# Side-chain swaps in a minibinder against Pseudomonas HxsD

A cysteine in a flexible-looking C-terminal tail is the most distinctive residue of the site studied here on HxsD, a His-Xaa-Ser system protein from Pseudomonas. Ahead of that tail lies a helical stretch, polar and charged at first and richer in leucine and alanine toward its end.

Target sequence: MNWPVIMHVCEAAYPLGVVQRAAYSLADTLAIEVSVETGQVKLSIFPSQDQLTLPSARVRPLVMHHLNDFALRNHINRETAGLREVLARAALTGCGLPQ

The starting design was a 94-residue minibinder that faced this site with its second and third helices.

Starting sequence: SVEEGLEKIREKFKEAQKKQAERAKGLPPSVREYFVEILAEVGEGIEANIAKIKNAKDPEERERALKKLSEVVDFLIETLEIFLNKILEYVKEN

Here is the predicted structure of the unmutated complex.
Amino acid sequence: MNWPVIMHVCEAAYPLGVVQRAAYSLADTLAIEVSVETGQVKLSIFPSQDQLTLPSARVRPLVMHHLNDFALRNHINRETAGLREVLARAALTGCGLPQ
Amino acid sequence: SVEEGLEKIREKFKEAQKKQAERAKGLPPSVREYFVEILAEVGEGIEANIAKIKNAKDPEERERALKKLSEVVDFLIETLEIFLNKILEYVKEN
Repeated sequence: MNWPVIMHVCEAAYPLGVVQRAAYSLADTLAIEVSVETGQVKLSIFPSQDQLTLPSARVRPLVMHHLNDFALRNHINRETAGLREVLARAALTGCGLPQ
Repeated sequence: SVEEGLEKIREKFKEAQKKQAERAKGLPPSVREYFVEILAEVGEGIEANIAKIKNAKDPEERERALKKLSEVVDFLIETLEIFLNKILEYVKEN
């Protein structure tokens, strides 16, 4: 037994929101405590249940996979924010009829 | 008729949405979810405008609003295509 698994990730690459979304996505398997330290985000990782089918050696790769997935989504959100605003404004003004 | 025009608009957007969602299936899960959320939000906006037109009483106002909505939906479909292409390109490079 080697819990908790402790991970530190750079806050610049993995902002708190990214880490929290990744943690939520894994909640069925892993209970992840998230805290912010100077320039870093600390993950303290526990099993969600008393019996975990996931080998402990697979925990870090699994968490990194989810972190990278949500980091990519976050970057894309930033790069597409202007287009998203254009879409939202056009849909709201729509047919020109008042509410 | 205005009712026929509204249904054509709805069908046009649904067809575009289906094609765009299919293209999005190759994206990483959280990125696909992001795009699908945007598709759904735009679709909700379109349905809200359809409802406004259906409830408008002035026939000339309804015809102008129908024409305007058709133009906006064409713009939305085109802009969503640009949006999707940008996402696909970025994922390919990373």

None of these binders was made or assayed, and all structures and binding effects are predictions. Each step applied one or more swaps to the parent, the best design up to that point, and was judged against it.

## 1. Position 69

Swapping L to N at position 69, in the binder's third helix, was predicted to be tolerated, and the parent was kept. Asparagine lay against target C95 as leucine had, although binder N49 lost its hydrogen bond to that cysteine's backbone. This contact apparently did not require a hydrophobic side chain.

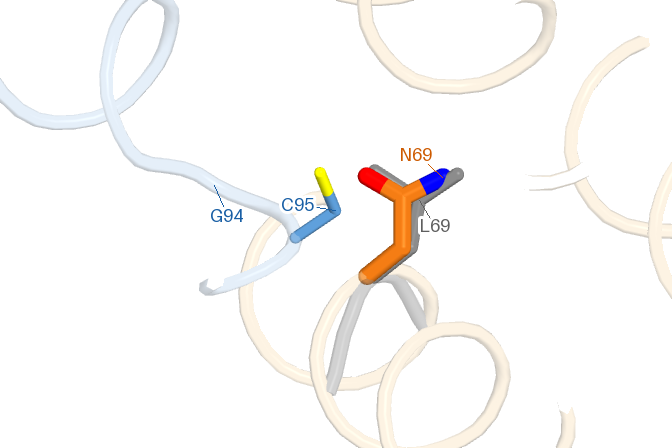
Binder L to N at position 69 beside target G94 and C95, with the old side chain gray, the new one orange and the target's residues blue. In every panel, a dashed line is a polar contact in that particular model; the text follows the consensus of the predictions, so the two can differ.

## 2. Positions 53 and 83

Together, I to F at position 53 (second helix) and F to Q at position 83 (third helix) were computed to be strongly unfavorable, and both were dropped. The new phenylalanine reached target L97 as well as C95. Glutamine, however, retained only target L83 from a patch that had included T80, R84 and L87, and binder F75 parted from target V86 and A90. A polar amide may have suited this largely hydrophobic patch poorly, but neither swap was tested alone.

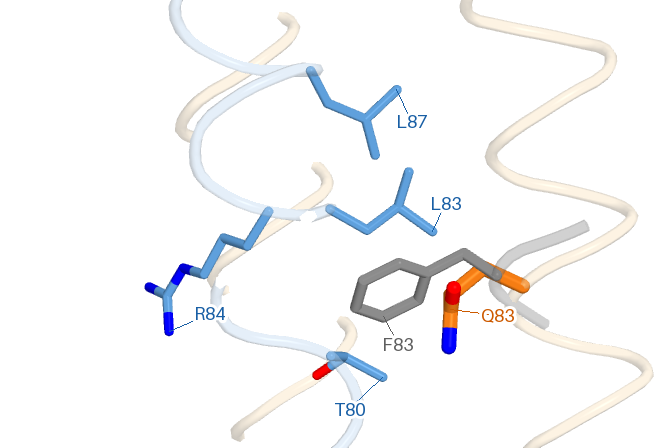
Binder F to Q at position 83, with target T80, L83, R84 and L87.

## 3. Position 33

The prediction was essentially unchanged by E to D at position 33, in the second helix, so the parent stood. Aspartate, one methylene shorter, gave up the salt bridge to target R73 and only grazed it. Binder E37 also paired with that arginine, which may explain the small cost.

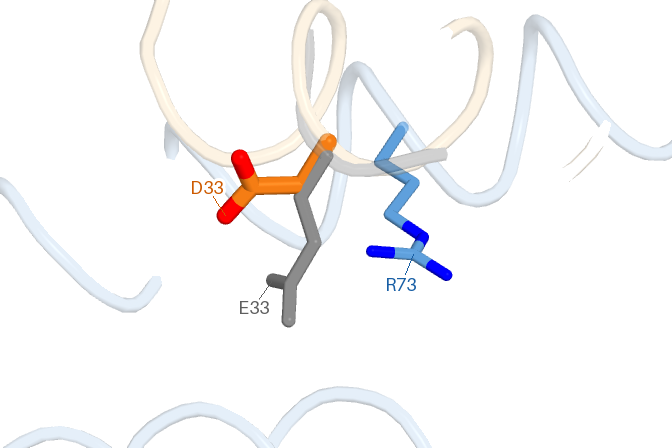
Binder E to D at position 33, with target R73.

## 4. Positions 28 and 80

A design with P to I at position 28, in the loop before the second helix, and L to A at position 80, in the third, came out far behind in the prediction and was discarded. Isoleucine settled against target D69, which proline had only skimmed, while alanine was too short to maintain the packing on target L87. Binder S30 also lost its backbone hydrogen bond to target D69 and its contact with F70. A shifted loop, thinner packing or both could have been responsible.

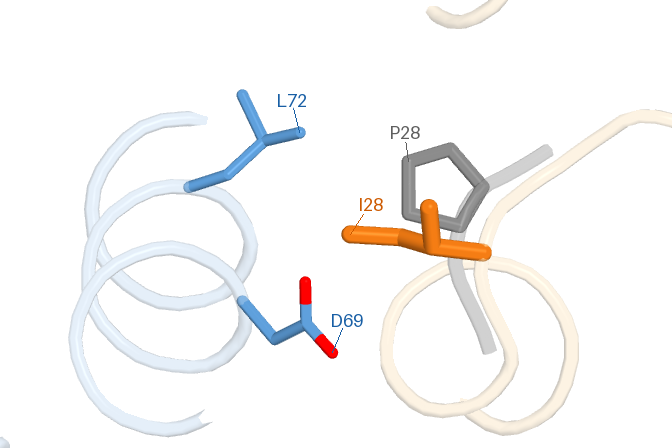
Binder P to I at position 28, with target D69 and L72.

## 5. Positions 76 and 83

Combining L to G at position 76 with F to W at position 83, both in the third helix, was predicted to be severely damaging, and the parent was retained. The leucine had covered target L87 and A91, and the phenylalanine the patch around T80 and L87. The variant had no reliable placement on the target, leaving only general chemistry as a guide: glycine removes packing and destabilizes helices, while tryptophan demands more room.

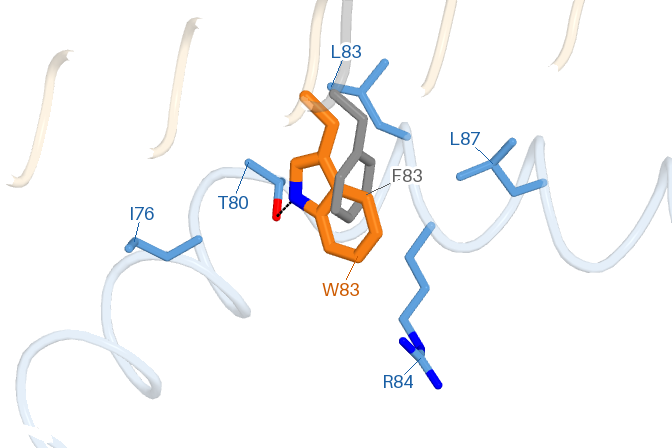
Binder F to W at position 83, with target I76, T80, L83, R84 and L87.

## 6. Position 31

On its own, V to W at position 31, early in the second helix, was predicted to diminish binding sharply and was rejected. Valine had nestled among target L72, R73 and I76. With tryptophan the complex could not be modelled with confidence, plausibly because a large indole did not fit a space suited to a small branched side chain.

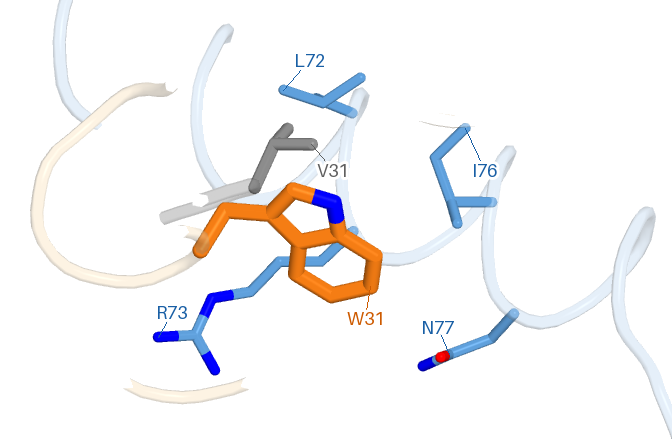
Binder V to W at position 31, with target L72, R73, I76 and N77.

## 7. Position 76

Changing L to F at position 76, in the third helix, came out level in the prediction and was not adopted. The ring preserved the contacts with target L87 and A91 and added A90, but binder L69 and L80 lost touch with target C95 and L87, respectively. The small target alanines seemed to leave room for a ring, with gains and losses roughly cancelling.

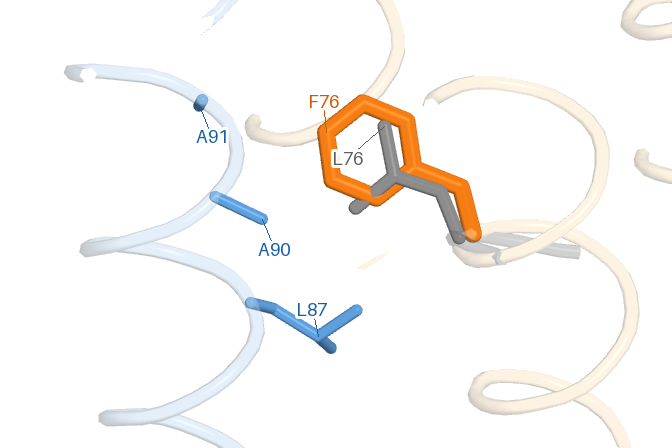
Binder L to F at position 76, with target L87, A90 and A91.

## 8. Positions 45 and 65

The pairing of G to L at position 45 (second helix) with A to Y at position 65 (third helix) was computed to be highly unfavorable, so neither went forward. Each new side chain touched more of the target: leucine met A91 and L92, and tyrosine met C95 in addition to L97. Yet binder N49 and K52 lost contact with target G94 and Q99, and the distant S30 lost its backbone bond to target D69. The added bulk may have pushed the binder out of register.

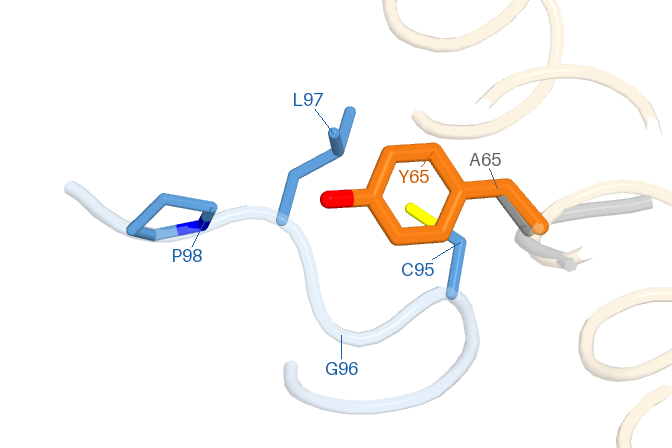
Binder A to Y at position 65, with target C95, G96, L97 and P98.

## 9. Positions 52 and 61

With K to L at position 52 (second helix) and E to Q at position 61 (third helix), predicted binding scarcely moved, and the parent remained. Leucine lay along target C95, L97 and Q99 as lysine had, and glutamine still touched L97. Both charges could be removed together, suggesting that the tail mainly used the hydrocarbon portions of these side chains.

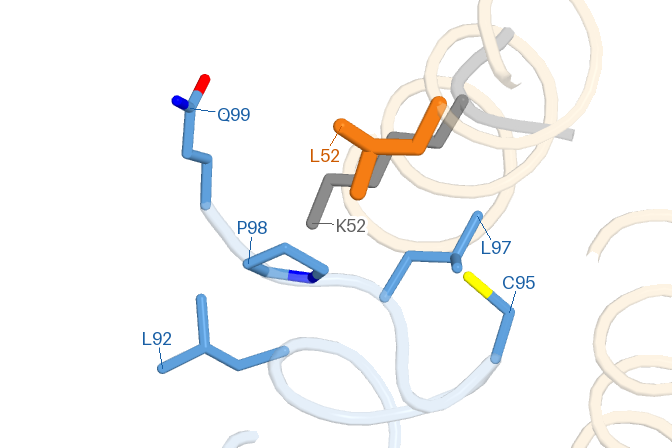
Binder K to L at position 52, with target L92, C95, L97, P98 and Q99.

## 10. Positions 34 and 52

Two swaps in the second helix, Y to K at position 34 and K to N at position 52, were predicted to be very damaging and were set aside. No trustworthy binding mode emerged. The tyrosine had rested on target R73, I76 and N77 and hydrogen-bonded to N77 and T80; lysine would remove that ring and bring positive charge near R73. Asparagine would offer the tail less hydrocarbon, so the cause could not be assigned to one swap.

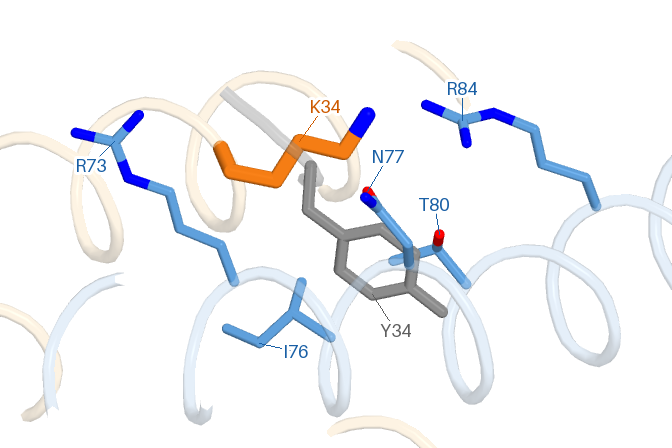
Binder Y to K at position 34, with target R73, I76, N77, T80 and R84.

## 11. Position 61

The swap of E to M at position 61, in the third helix, was computed to be neutral and left the parent in place. Methionine touched target L97 just as glutamate and glutamine had. This peripheral position appeared indifferent to polarity.

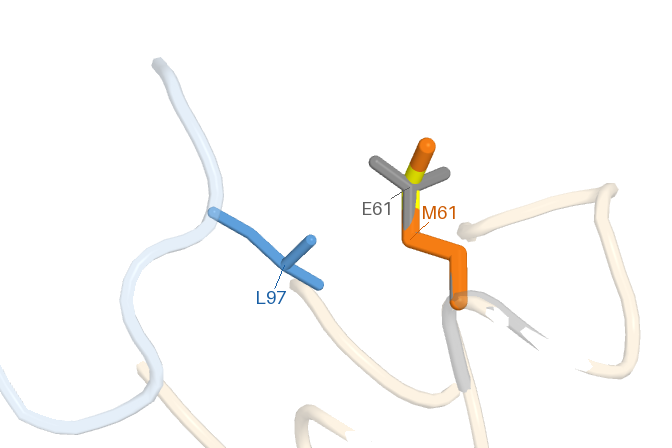
Binder E to M at position 61, with target L97.

## 12. Position 83

Replacement of F to L at position 83, in the third helix, was predicted to be advantageous, and this design became the parent. The leucine kept contact with target T80 and L83 but let go of R84 and L87, while binder Y34 gained contact with target R84. A smaller hydrophobic residue may have let the neighboring side chains settle better, even though it touched less of the target itself.

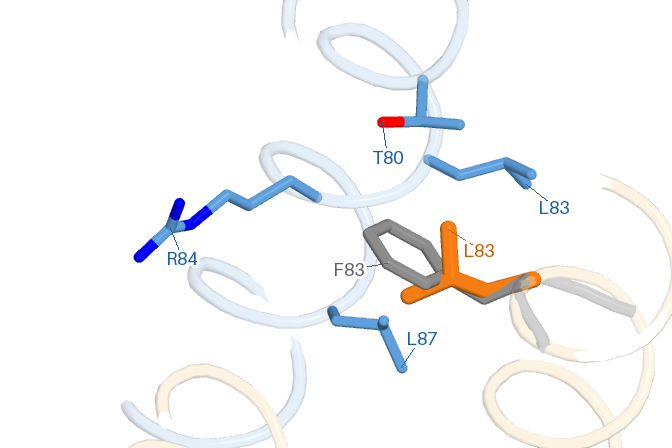
Binder F to L at position 83, with target T80, L83, R84 and L87.

## 13. Position 30

Near the start of the second helix, S to A at position 30 was predicted to boost binding and was carried forward. The serine hydroxyl's hydrogen bonds to target D69 disappeared, but the binder's backbone bonds to D69 and R73 survived, and alanine packed against target D69, F70 and R73. The hydroxyl may not have repaid the cost of shedding water, and alanine generally favors helix formation.

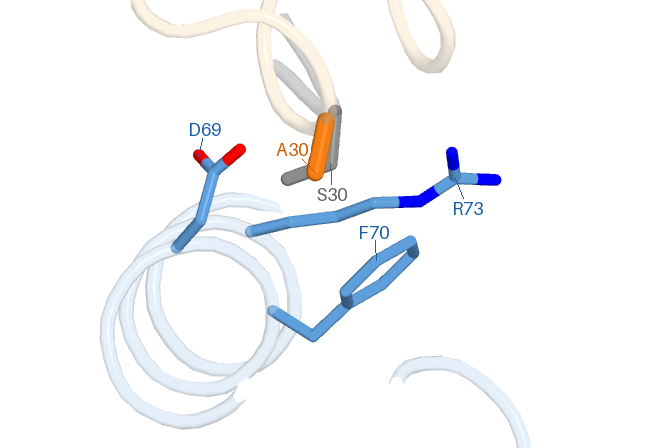
Binder S to A at position 30, with target D69, F70 and R73.

## 14. Positions 72 and 90

Introducing V to T at position 72 and Y to L at position 90, both in the third helix, gave a design that came out ahead in the prediction and became the new parent. Threonine preserved valine's packing on target A90 and G94 and added a hydrogen bond to the G94 backbone, as did binder N49. Leucine relinquished target L72 and the hydrogen bond to H75, resting instead on I76 and E79, while binder N94 picked up target L72. Satisfying the tail's exposed backbone was a plausible benefit, but the gain could be credited only to the pair.

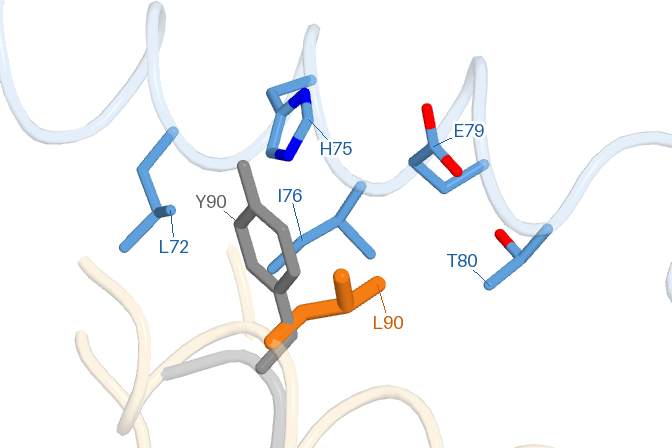
Binder Y to L at position 90, with target L72, H75, I76, E79 and T80.

## 15. Position 28

In the loop before the second helix, P to E at position 28 was predicted to be tolerated, without displacing the parent. Proline had made only glancing contact with target D69 and L72. Glutamate hydrogen-bonded to target H65 but brought its negative charge close to D69, and these effects may have offset each other.

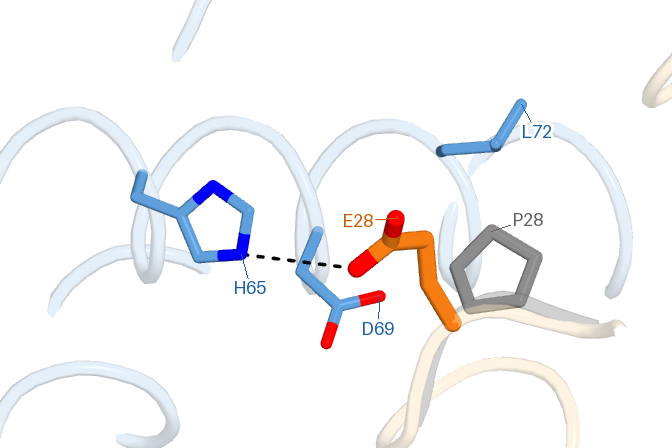
Binder P to E at position 28, with target H65, D69 and L72.

## 16. Positions 34 and 41

Applied jointly in the second helix, Y to T at position 34 and E to Y at position 41 were computed to be unfavorable and were not kept. Threonine still hydrogen-bonded to target N77 but lost the bond to T80 and all of the ring's packing. The new tyrosine traded a salt bridge with target R84 for contact with A88. Binder A30 and E37 also lost their respective backbone bond and salt bridge to target R73. New packing elsewhere apparently failed to compensate for the weaker hold on both arginines.

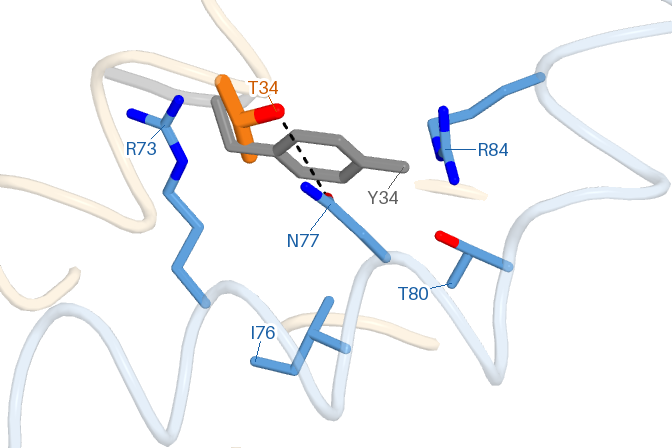
Binder Y to T at position 34, with target R73, I76, N77, T80 and R84.

## 17. Positions 33 and 52

When E to D at position 33 was combined with K to L at position 52, both in the second helix, the design came out about even with the parent, which was kept. Aspartate again fell short of bridging to target R73. Leucine lacked lysine's hydrogen bond to the backbone of target L97, but held C95 and L97 and gained Q99. Both swaps thus echoed their earlier behavior.

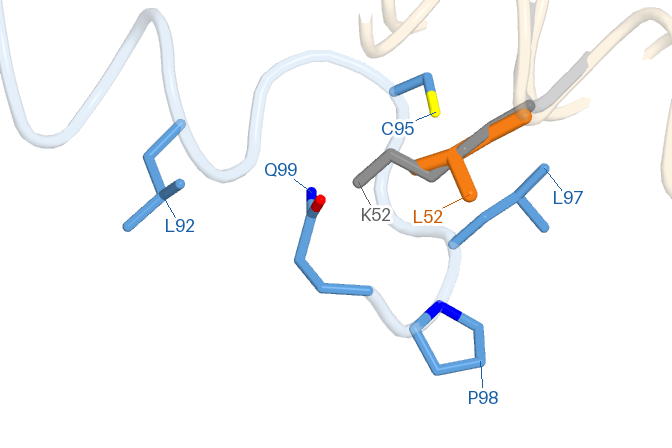
Binder K to L at position 52, with target L92, C95, L97, P98 and Q99.

## 18. Position 72

Trimming T to S at position 72, in the third helix, made little computed difference, and threonine stayed. Serine maintained the packing and backbone hydrogen bond at target G94 while losing contact with A90. Threonine's extra methyl group therefore seemed dispensable.

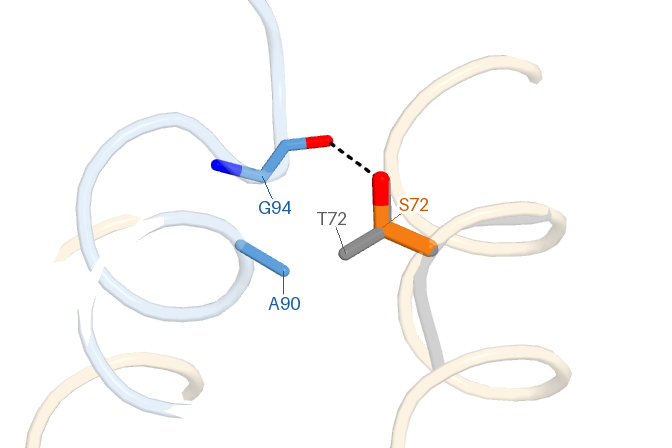
Binder T to S at position 72, with target A90 and G94.

## The resulting design

The best design was that of step 14, carrying S to A at position 30, V to T at position 72, F to L at position 83 and Y to L at position 90. It came out far ahead of the starting design in the prediction, with a confidently modelled interface.

Final sequence: SVEEGLEKIREKFKEAQKKQAERAKGLPPAVREYFVEILAEVGEGIEANIAKIKNAKDPEERERALKKLSETVDFLIETLEILLNKILELVKEN

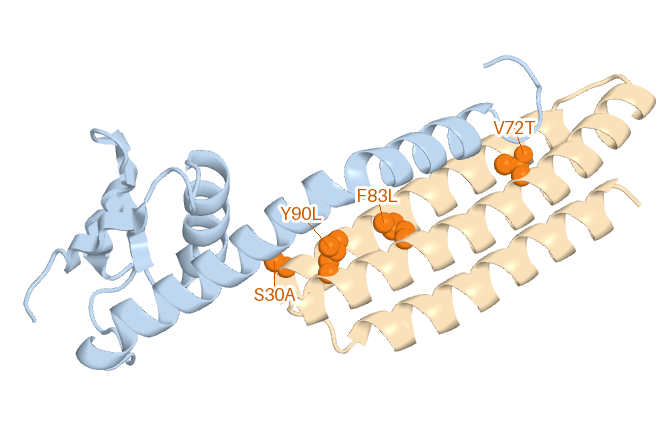
The final complex, with the target pale blue, the binder pale orange and the side chains that differ from the start as orange spheres.

## What the predictions favored against this target

At the polar end of the site, the predictions favored small binder residues: alanine at position 30, bonding through its backbone to target D69 and R73, and valine at position 31. Binder Y34 spanned the target helix from R73 to R84, flanked by acidic partners for those arginines at positions 37 and 41. Both designs lacking Y34 fell behind, although each carried a second swap. The salt bridge from binder E33 appeared optional.

Along the hydrophobic stretch of the target, the preferred design placed leucines at binder positions 76, 80, 83 and 90. Leucine outperformed phenylalanine at position 83, whereas either served at position 76. At the target's tail, binder N49 and a small hydroxyl-bearing residue at position 72 bonded to exposed backbone, while positions 52, 61 and 69 accepted varied chemistry.

The clearest thing to avoid was tryptophan at binder position 31. Paired swaps also cautioned against added bulk at positions 45 and 65, stripping the side chains at 76 or 80, and glutamine or tryptophan at 83. Overall, the predictions favored side chains sized to the available space, and extra contact alone did not ensure a better design.